User: The target is a tail fiber assembly protein from Pseudophaeobacter, possibly just one domain of it.

Target sequence: MNMPEPKKKTPPHKKFVFHDLATGVISQVLVIPETMAKLNLQPGEVFTEISMDLDVDPVAQKIGPNGGFVPHVPAIDTARLLREIRVERNHRLTACDWTQAPDAPVDKAAWQAYRQQLRDLMGTITDPQNVSWPARPTSEEQ

Starting minibinder: QREYRFRLRLVERKGGRLRFELEDSPDMSREMADNAERTRTFPDGSRVEIRPRPDSEDVDFTVRVQ

Computed backbone of the complex, before any changes:
Amino acid sequence: MNMPEPKKKTPPHKKFVFHDLATGVISQVLVIPETMAKLNLQPGEVFTEISMDLDVDPVAQKIGPNGGFVPHVPAIDTARLLREIRVERNHRLTACDWTQAPDAPVDKAAWQAYRQQLRDLMGTITDPQNVSWPARPTSEEQ
Amino acid sequence: QREYRFRLRLVERKGGRLRFELEDSPDMSREMADNAERTRTFPDGSRVEIRPRPDSEDVDFTVRVQ
């Protein structure tokens, strides 16, 4: 006679759609414990529990006046996207400042070239939704 | 003031949709539009930021609590 093993349970997760109350625009779909859901609210948003089996497309759908899902065509906020790219570009520059120390054990020419590509990045963007980020130099020795 | 950072792994990109799983608890996921706002401010002044990691499609999810 075999004793059953104690069952391990993950915390119960639920699925939530977060959306603007006034417009119905969906910001995110989360699978998380219910106690965490309200920590993700922004001003003017609400969230609704949905079936774990329901596939909600936050790009192509929004919440309609009746609370159901209706088609949505997202607006592109080019100015916001460019600001976010600039912030990330600045973070990437700061993250490799250490490579510029005289005694840093790196390929100096490669890192200088990478950093110049980052500095030049904003002028190369033709589509803020499809940014080609410069690749970091490899960690392999030269 | 306290800051928490979680690593989210990109597990699917489809038609402008991004789906991430928490690296240490893949049962938790977040799906959003590729062009969705990356910074959120809560009424208590706390902030949430989603930042791309260098050299990957993964992101850091940062919570700063007031």
């Amino acid at each position: 006679m075999n004793m059953p093993e104690p069952k391990k349970k993950t915390p119960p997760h639920k699925k939530f759609v977060f959306h603007d109350l006034a417009t119905g625009v969906i910001s995110q779909v989360l699978v998380i414990p219910e106690t965490m859901a309200k920590l993700n609210l922004q001003p003017g948003e609400v969230f609704t529990e949905i079936s774990m089996d329901l596939d909600v497309d936050p790009v192509a759908q929004k919440i309609g006046p009746n609370g159901g899902f209706v088609p949505h065509v997202p607006a592109i906020d080019t100015a916001r996207l460019l600001r976010e790219i600039r912030v990330e570009r600045n973070h990437r520059l700061t993250a490799c400042d250490w490579t510029q120390a005289p005694d840093a054990p790196v390929d100096k020419a490669a890192w200088q070239a990478y950093r110049q590509q980052l500095r030049d990045l904003m002028g190369t963007i033709t589509d803020p939704q499809n940014v080609s980020w410069p690749a970091r130099p490899t960690s392999e020795e030269q | 003031q306290r800051e928490y950072r979680f690593r989210l792994r990109l597990v699917e990109r489809k038609g402008g949709r991004l789906r991430f799983e928490l690296e240490d608890s893949p049962d938790m996921s977040r799906e959003m539009a590729d062009n969705a706002e990356r910074t959120r401010t809560f009424p208590d002044g706390s902030r949430v930021e989603i930042r791309p990691r260098p050299d990957s499609e993964d992101v850091d999810f940062t919570v700063r609590v007031q």

Where does the binder sit?

Reply: Along the target's S27–I32 strand, where binder S29 and E31 form backbone hydrogen bonds with target V31 and V29. The site also takes in a short helix around target M36, a helix around R80, and an acidic loop whose D55 and D57 form salt bridges with binder R17. All structures and outcomes here are computed predictions, untested by experiment. Each trial is compared with the template, the best design so far.

User: Suppose R51P/F61Y were present. Would the binder be poorer?

Reply: Yes, predicted binding is far poorer. Binder R51 rests against target H91, and F61 grazes target N40; the variant has no reliable placement. Proline may disrupt its strand, but the two substitutions aren't separated.

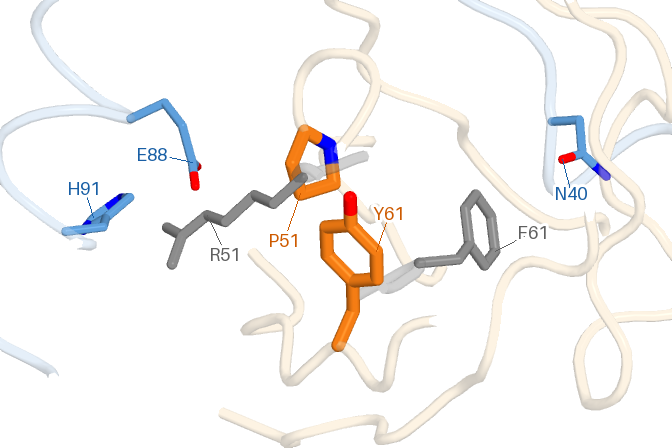
R51P/F61Y overlaid on the template's pose, with old side chains gray, new ones orange, and target N40, E88 and H91 blue. In every panel, a dashed line is a polar contact in that particular model; only those that persist from model to model count as bonds in the text.

User: Say we engineer in E31I. Gain, loss, or no real change?

Reply: A large predicted loss. Binder E31 pairs with target V29 and touches P58. Isoleucine removes a like charge near target D55 and usually suits strands, so the contacts don't explain why no convincing complex emerges.

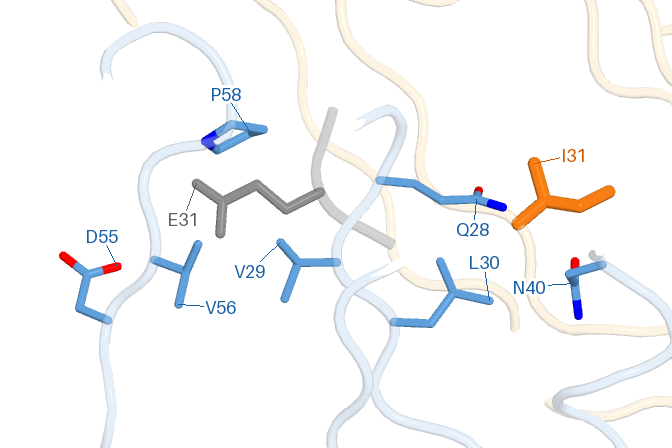
E31I on the template's pose, near target V29, D55 and P58.

User: Is D27P/M28L/T41V likely to be harmful?

Reply: Yes, it is predicted to be very harmful, leaving the binder's position uncertain. Binder D27 and M28 lie against target H13, M28 also meets P33 and M36, and T41 skims target P43. No one substitution can be blamed.

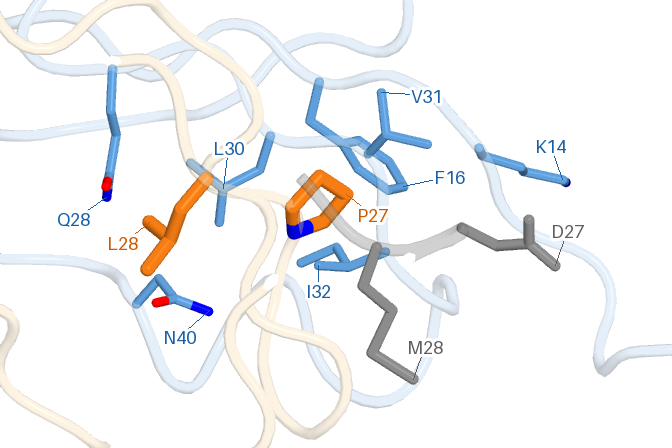
D27P/M28L on the template's pose, near target K14, V31 and I32.

User: Does F42S/D55Q make the binder weaker?

Reply: Yes, much weaker in the prediction, with no dependable pose. Binder F42 contacts target L41, and binder D55 hydrogen-bonds to the backbone of target R136. Losing either contact could matter.

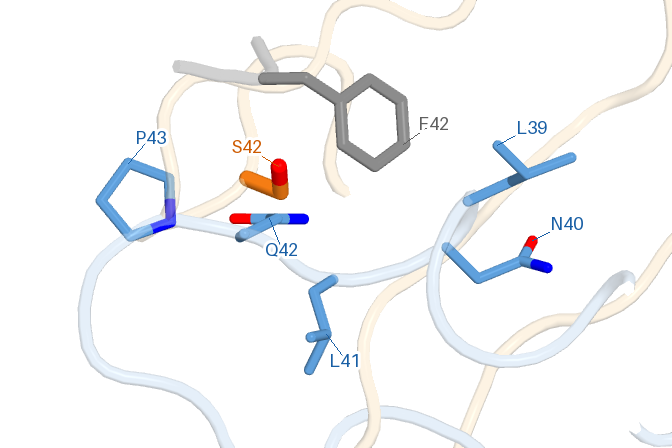
F42S on the template's pose, near target L39, L41 and P43.

User: Should E37K be avoided?

Reply: Yes, predicted binding drops sharply, and the placement becomes unreliable. Binder E37 sits in a loop against target R80, so lysine plausibly introduces repulsion between positive charges.

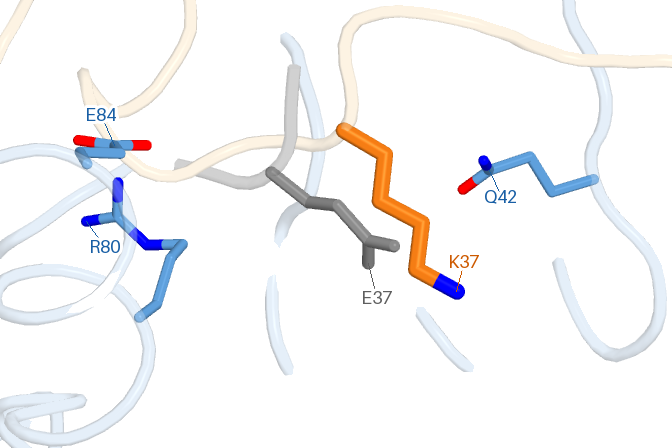
E37K with target Q42, R80 and E84.

User: Suppose the binder carried M32Y/R51Y/P52H. Would it bind more poorly?

Reply: Yes, far more poorly, as modelled. Binder M32 brushes target S27 and P58, while R51 and P52 meet target H91 and E88. With three new rings, no clear pose appears; crowding is one possible cause.

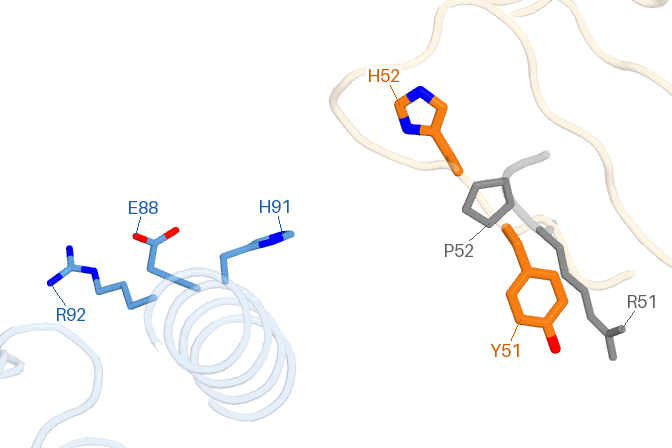
R51Y/P52H with target E88, H91 and R92.

User: Say we introduce S25D/R40F/T41V. Gain, loss, or no real change?

Reply: A predicted gain, and this becomes the template. The pose shifts. Binder position 40 trades a salt bridge with target E45 for packing against L30, I32, M36 and N40, a largely nonpolar patch suited to phenylalanine. Binder V41 touches target L39 and hydrogen-bonds through its backbone to N40. Binder D25 bonds to target H13, where serine had no steady partner. Some hydrogen bonds elsewhere are lost, and the credit belongs to the group.

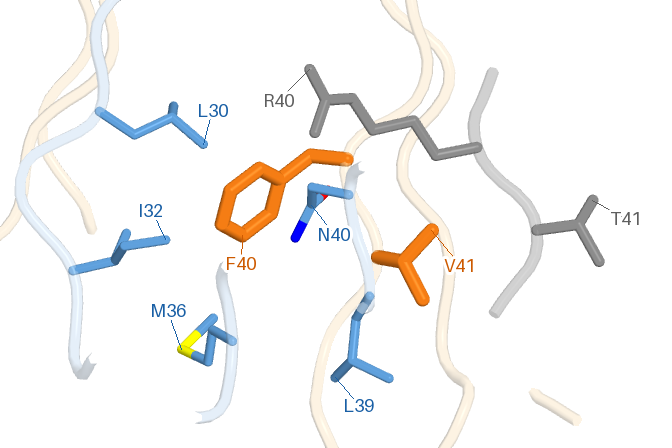
R40F/T41V with the old binder overlaid on the new pose, beside target L30, I32, M36, L39 and N40.

User: Is D27P alone likely to be harmful?

Reply: No, it is predicted to be neutral, and the template stays. Binder D27 only grazes target H13 and V31. In the variant, the backbone at P26 and P27 bonds to H13 while binder D25 lets go of it, apparently an even exchange.

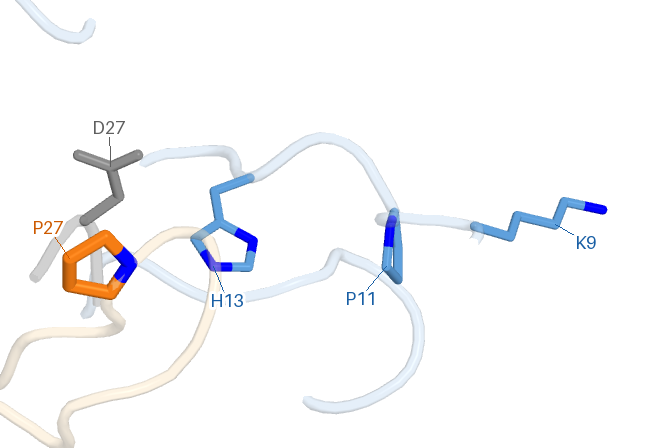
D27P with target K9, P11 and H13.

User: Does G16K/D34S/R53E weaken the binder?

Reply: Yes, predicted binding is weaker. Binder G16's backbone bond to target E84 disappears, as do D34's salt bridge with target R83 and its packing on R80. Binder position 53 loses a faint touch on R83. Together these suggest a looser hold on that helix.

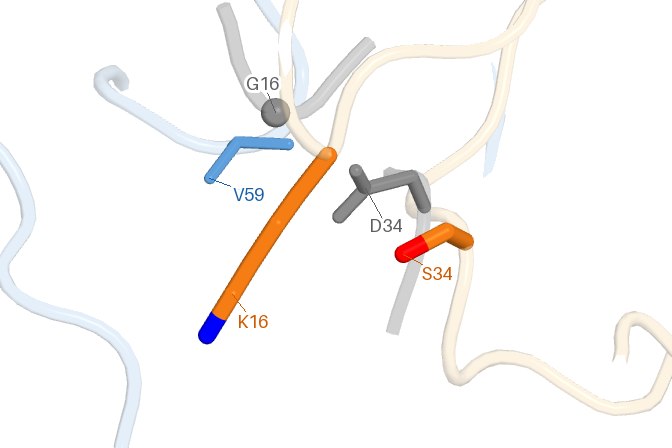
G16K/D34S with the old binder overlaid on the new pose, and target V59.

User: Should F40A be avoided?

Reply: Not necessarily; it is predicted to be neutral, though the template keeps F40. Alanine gives up the packing against target L30, I32 and M36, while binder R30 and R38 gain hydrogen bonds to target N40 and Q28. These may compensate, and the ring appears dispensable here.

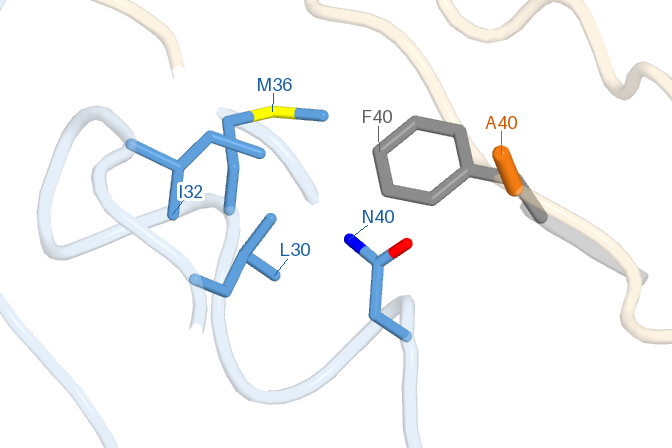
F40A with target L30, I32, M36 and N40.

User: Suppose E31R/F40Y/E57D were present. Would the binder be poorer?

Reply: Yes, far poorer by prediction, with no trustworthy pose. Binder E31 pairs with target V29, F40 covers the nonpolar patch, and E57 touches target V87. Arginine might seem a match for nearby target D55, but E31I also fared badly, making position 31 a suspect.

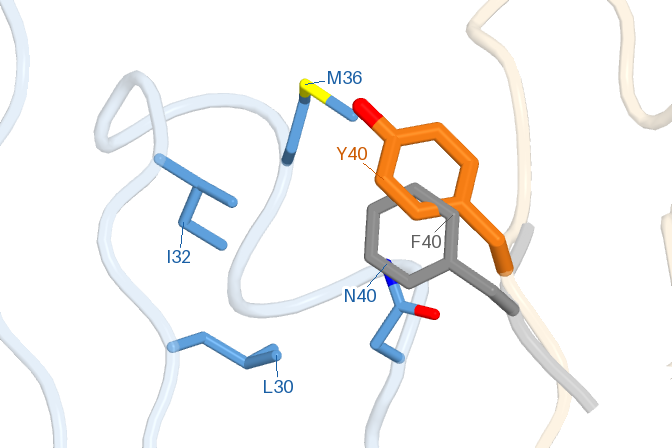
F40Y on the template's pose, near target L30, I32, M36 and N40.

User: Say we engineer in R38Y. Gain, loss, or no real change?

Reply: A large computed loss, without a settled pose. Binder R38 forms a salt bridge with target E45 and hydrogen bonds to S27 and the backbone of N40. Tyrosine, uncharged and less flexible, probably cannot maintain that network.

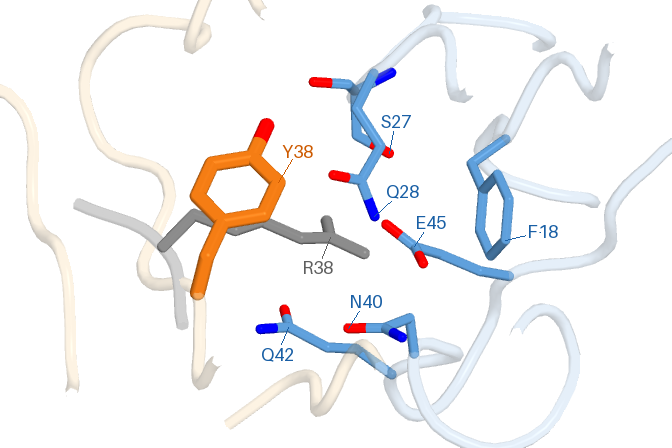
R38Y on the template's pose, near target S27, N40 and E45.

User: Is S29R/E31K likely to be harmful?

Reply: Yes, severely so in the prediction, and the binder cannot be placed reliably. Both positions pair with the target strand through their backbones, which any of these residues could do. The added positive charges might be unwelcome near target K14 and K15.

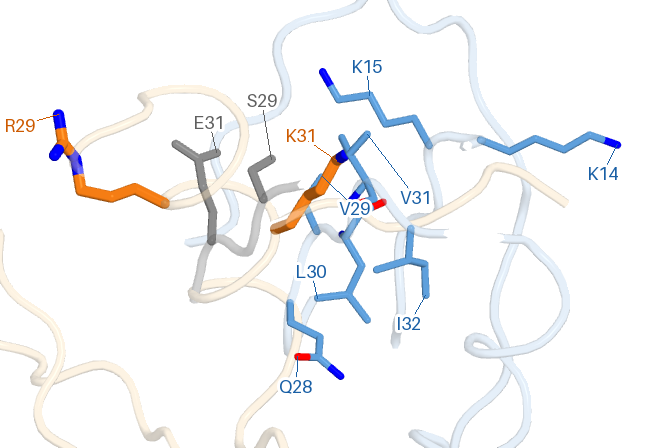
S29R/E31K on the template's pose, near target K14, K15, V29 and V31.

User: Does R30Q/D34P/F40Y make the binder weaker?

Reply: Yes, it is expected to be far weaker, with no clear docking. Binder R30 bonds to target Q28, D34 pairs with target R83, and F40 lies on the nonpolar patch. Proline removes a charge and restricts the loop, while tyrosine may bury a hydroxyl; their effects can't be separated from R30Q's.

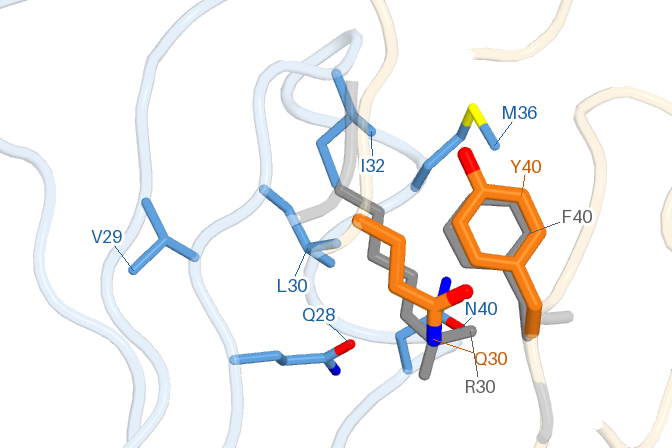
R30Q/F40Y on the template's pose, near target Q28, L30 and M36.

User: Should M28L be avoided?

Reply: No, it boosts predicted binding and joins the template. Binder M28 touches target H13, I32, P33 and M36, whereas leucine meets T10 and H13. Binder P43 also gains contact with target L39, and D25 loses its bond to H13. These contacts don't clearly explain the gain. M28L was earlier part of a losing combination, so context seems to matter.

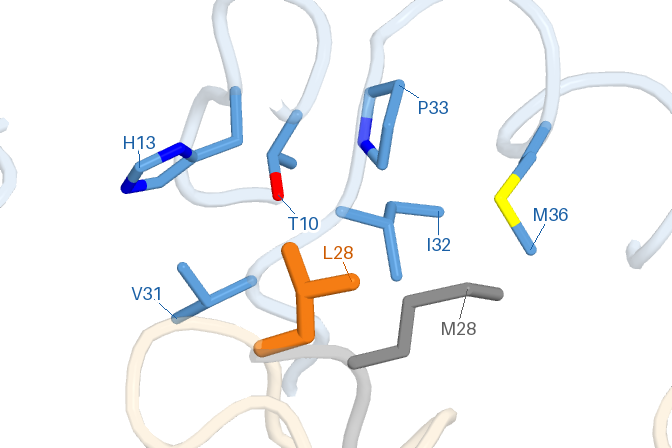
M28L with target T10, H13, I32, P33 and M36.

User: Suppose R30I/P43E were present. Would binding be poorer?

Reply: No, it is predicted to be far better, and both substitutions enter the template. Binder I30 gives up arginine's bond to target Q28 but still packs against L30, a good match for a nonpolar, strand-favoring residue. Binder E43 keeps proline's contact with target M36 and adds a hydrogen bond to T35. Binder R17 also engages target D55, V56 and V59 more fully. Neither substitution is tested alone.

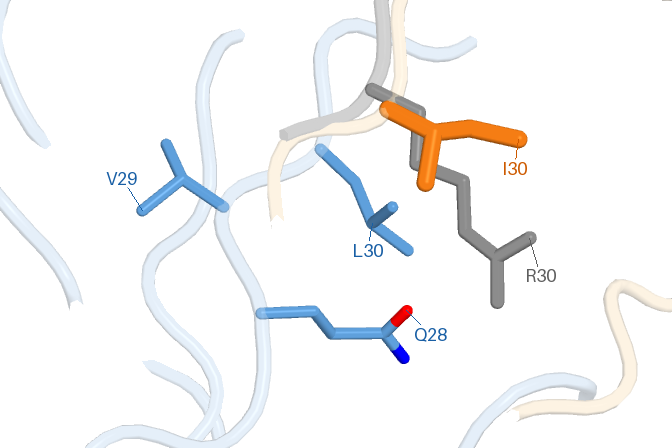
R30I with target Q28, V29 and L30.

User: Say we introduce R17K/S29I/M32I. Gain, loss, or no real change?

Reply: No real predicted change, so the template stays. Binder K17 loses arginine's salt bridges with target D55 and D57, retaining only P58. Binder I29 keeps the backbone pairing and adds packing on target V31, while binder I32 meets target Q28. The new packing may offset the lost charge pairs.

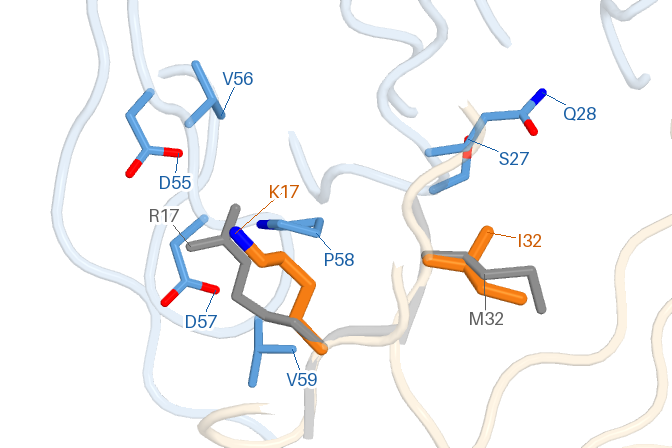
R17K/M32I with target Q28, D55, D57 and P58.

User: Is M32S/F40Q likely to be harmful?

Reply: Yes, predicted binding falls steeply, with no credible pose. Binder M32 lightly touches target S27 and P58, and F40 covers the nonpolar patch. Since F40A was tolerated on an earlier template, losing the ring may not be the explanation. A polar amide on that patch, or serine weakening its strand, could be.

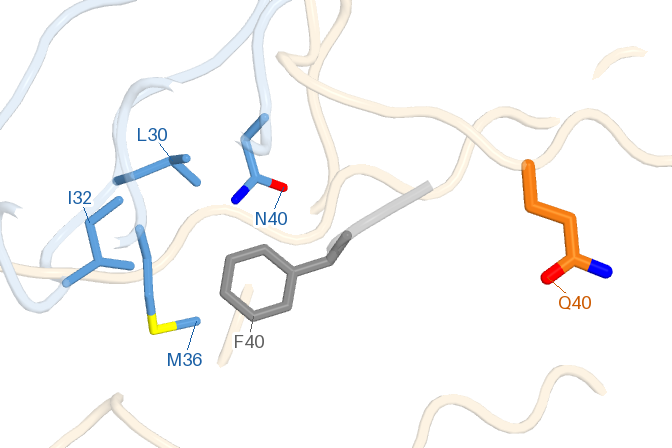
F40Q on the template's pose, near target L30, I32, M36 and N40.

User: Which design is best overall?

Reply: The one carrying S25D/M28L/R30I/R40F/T41V/P43E. It is predicted to bind far better than the start, with a confidently modelled interface.

Final sequence: QREYRFRLRLVERKGGRLRFELEDDPDLSIEMADNAERTFVFEDGSRVEIRPRPDSEDVDFTVRVQ

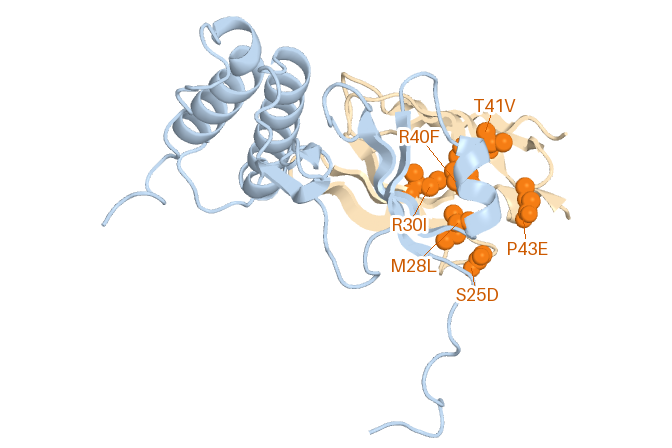
The final complex, with the target pale blue, the binder pale orange, and side chains that differ from the start as orange spheres.

User: What does this target want from a binder?

Reply: The predictions favor a strand that pairs with target V31 and V29 through binder positions 29 and 31, supported by nonpolar side chains: binder L28 near target I32, I30 on target L30, and V41 on target L39. Binder position 40 suits phenylalanine, and tolerated alanine where tried.

Around that core they favor charged and polar partners: binder R38 for target E45, D34 for target R80 and R83, and E43 for target T35. Binder R17 fits the acidic loop, although lysine is tolerated alongside added packing.

They disfavor tyrosine at binder position 38, lysine at 37 in the starting pose, and every variant tried that replaces E31. Tyrosine or glutamine at 40 and replacing D34 also look risky, though that evidence comes only from combined substitutions.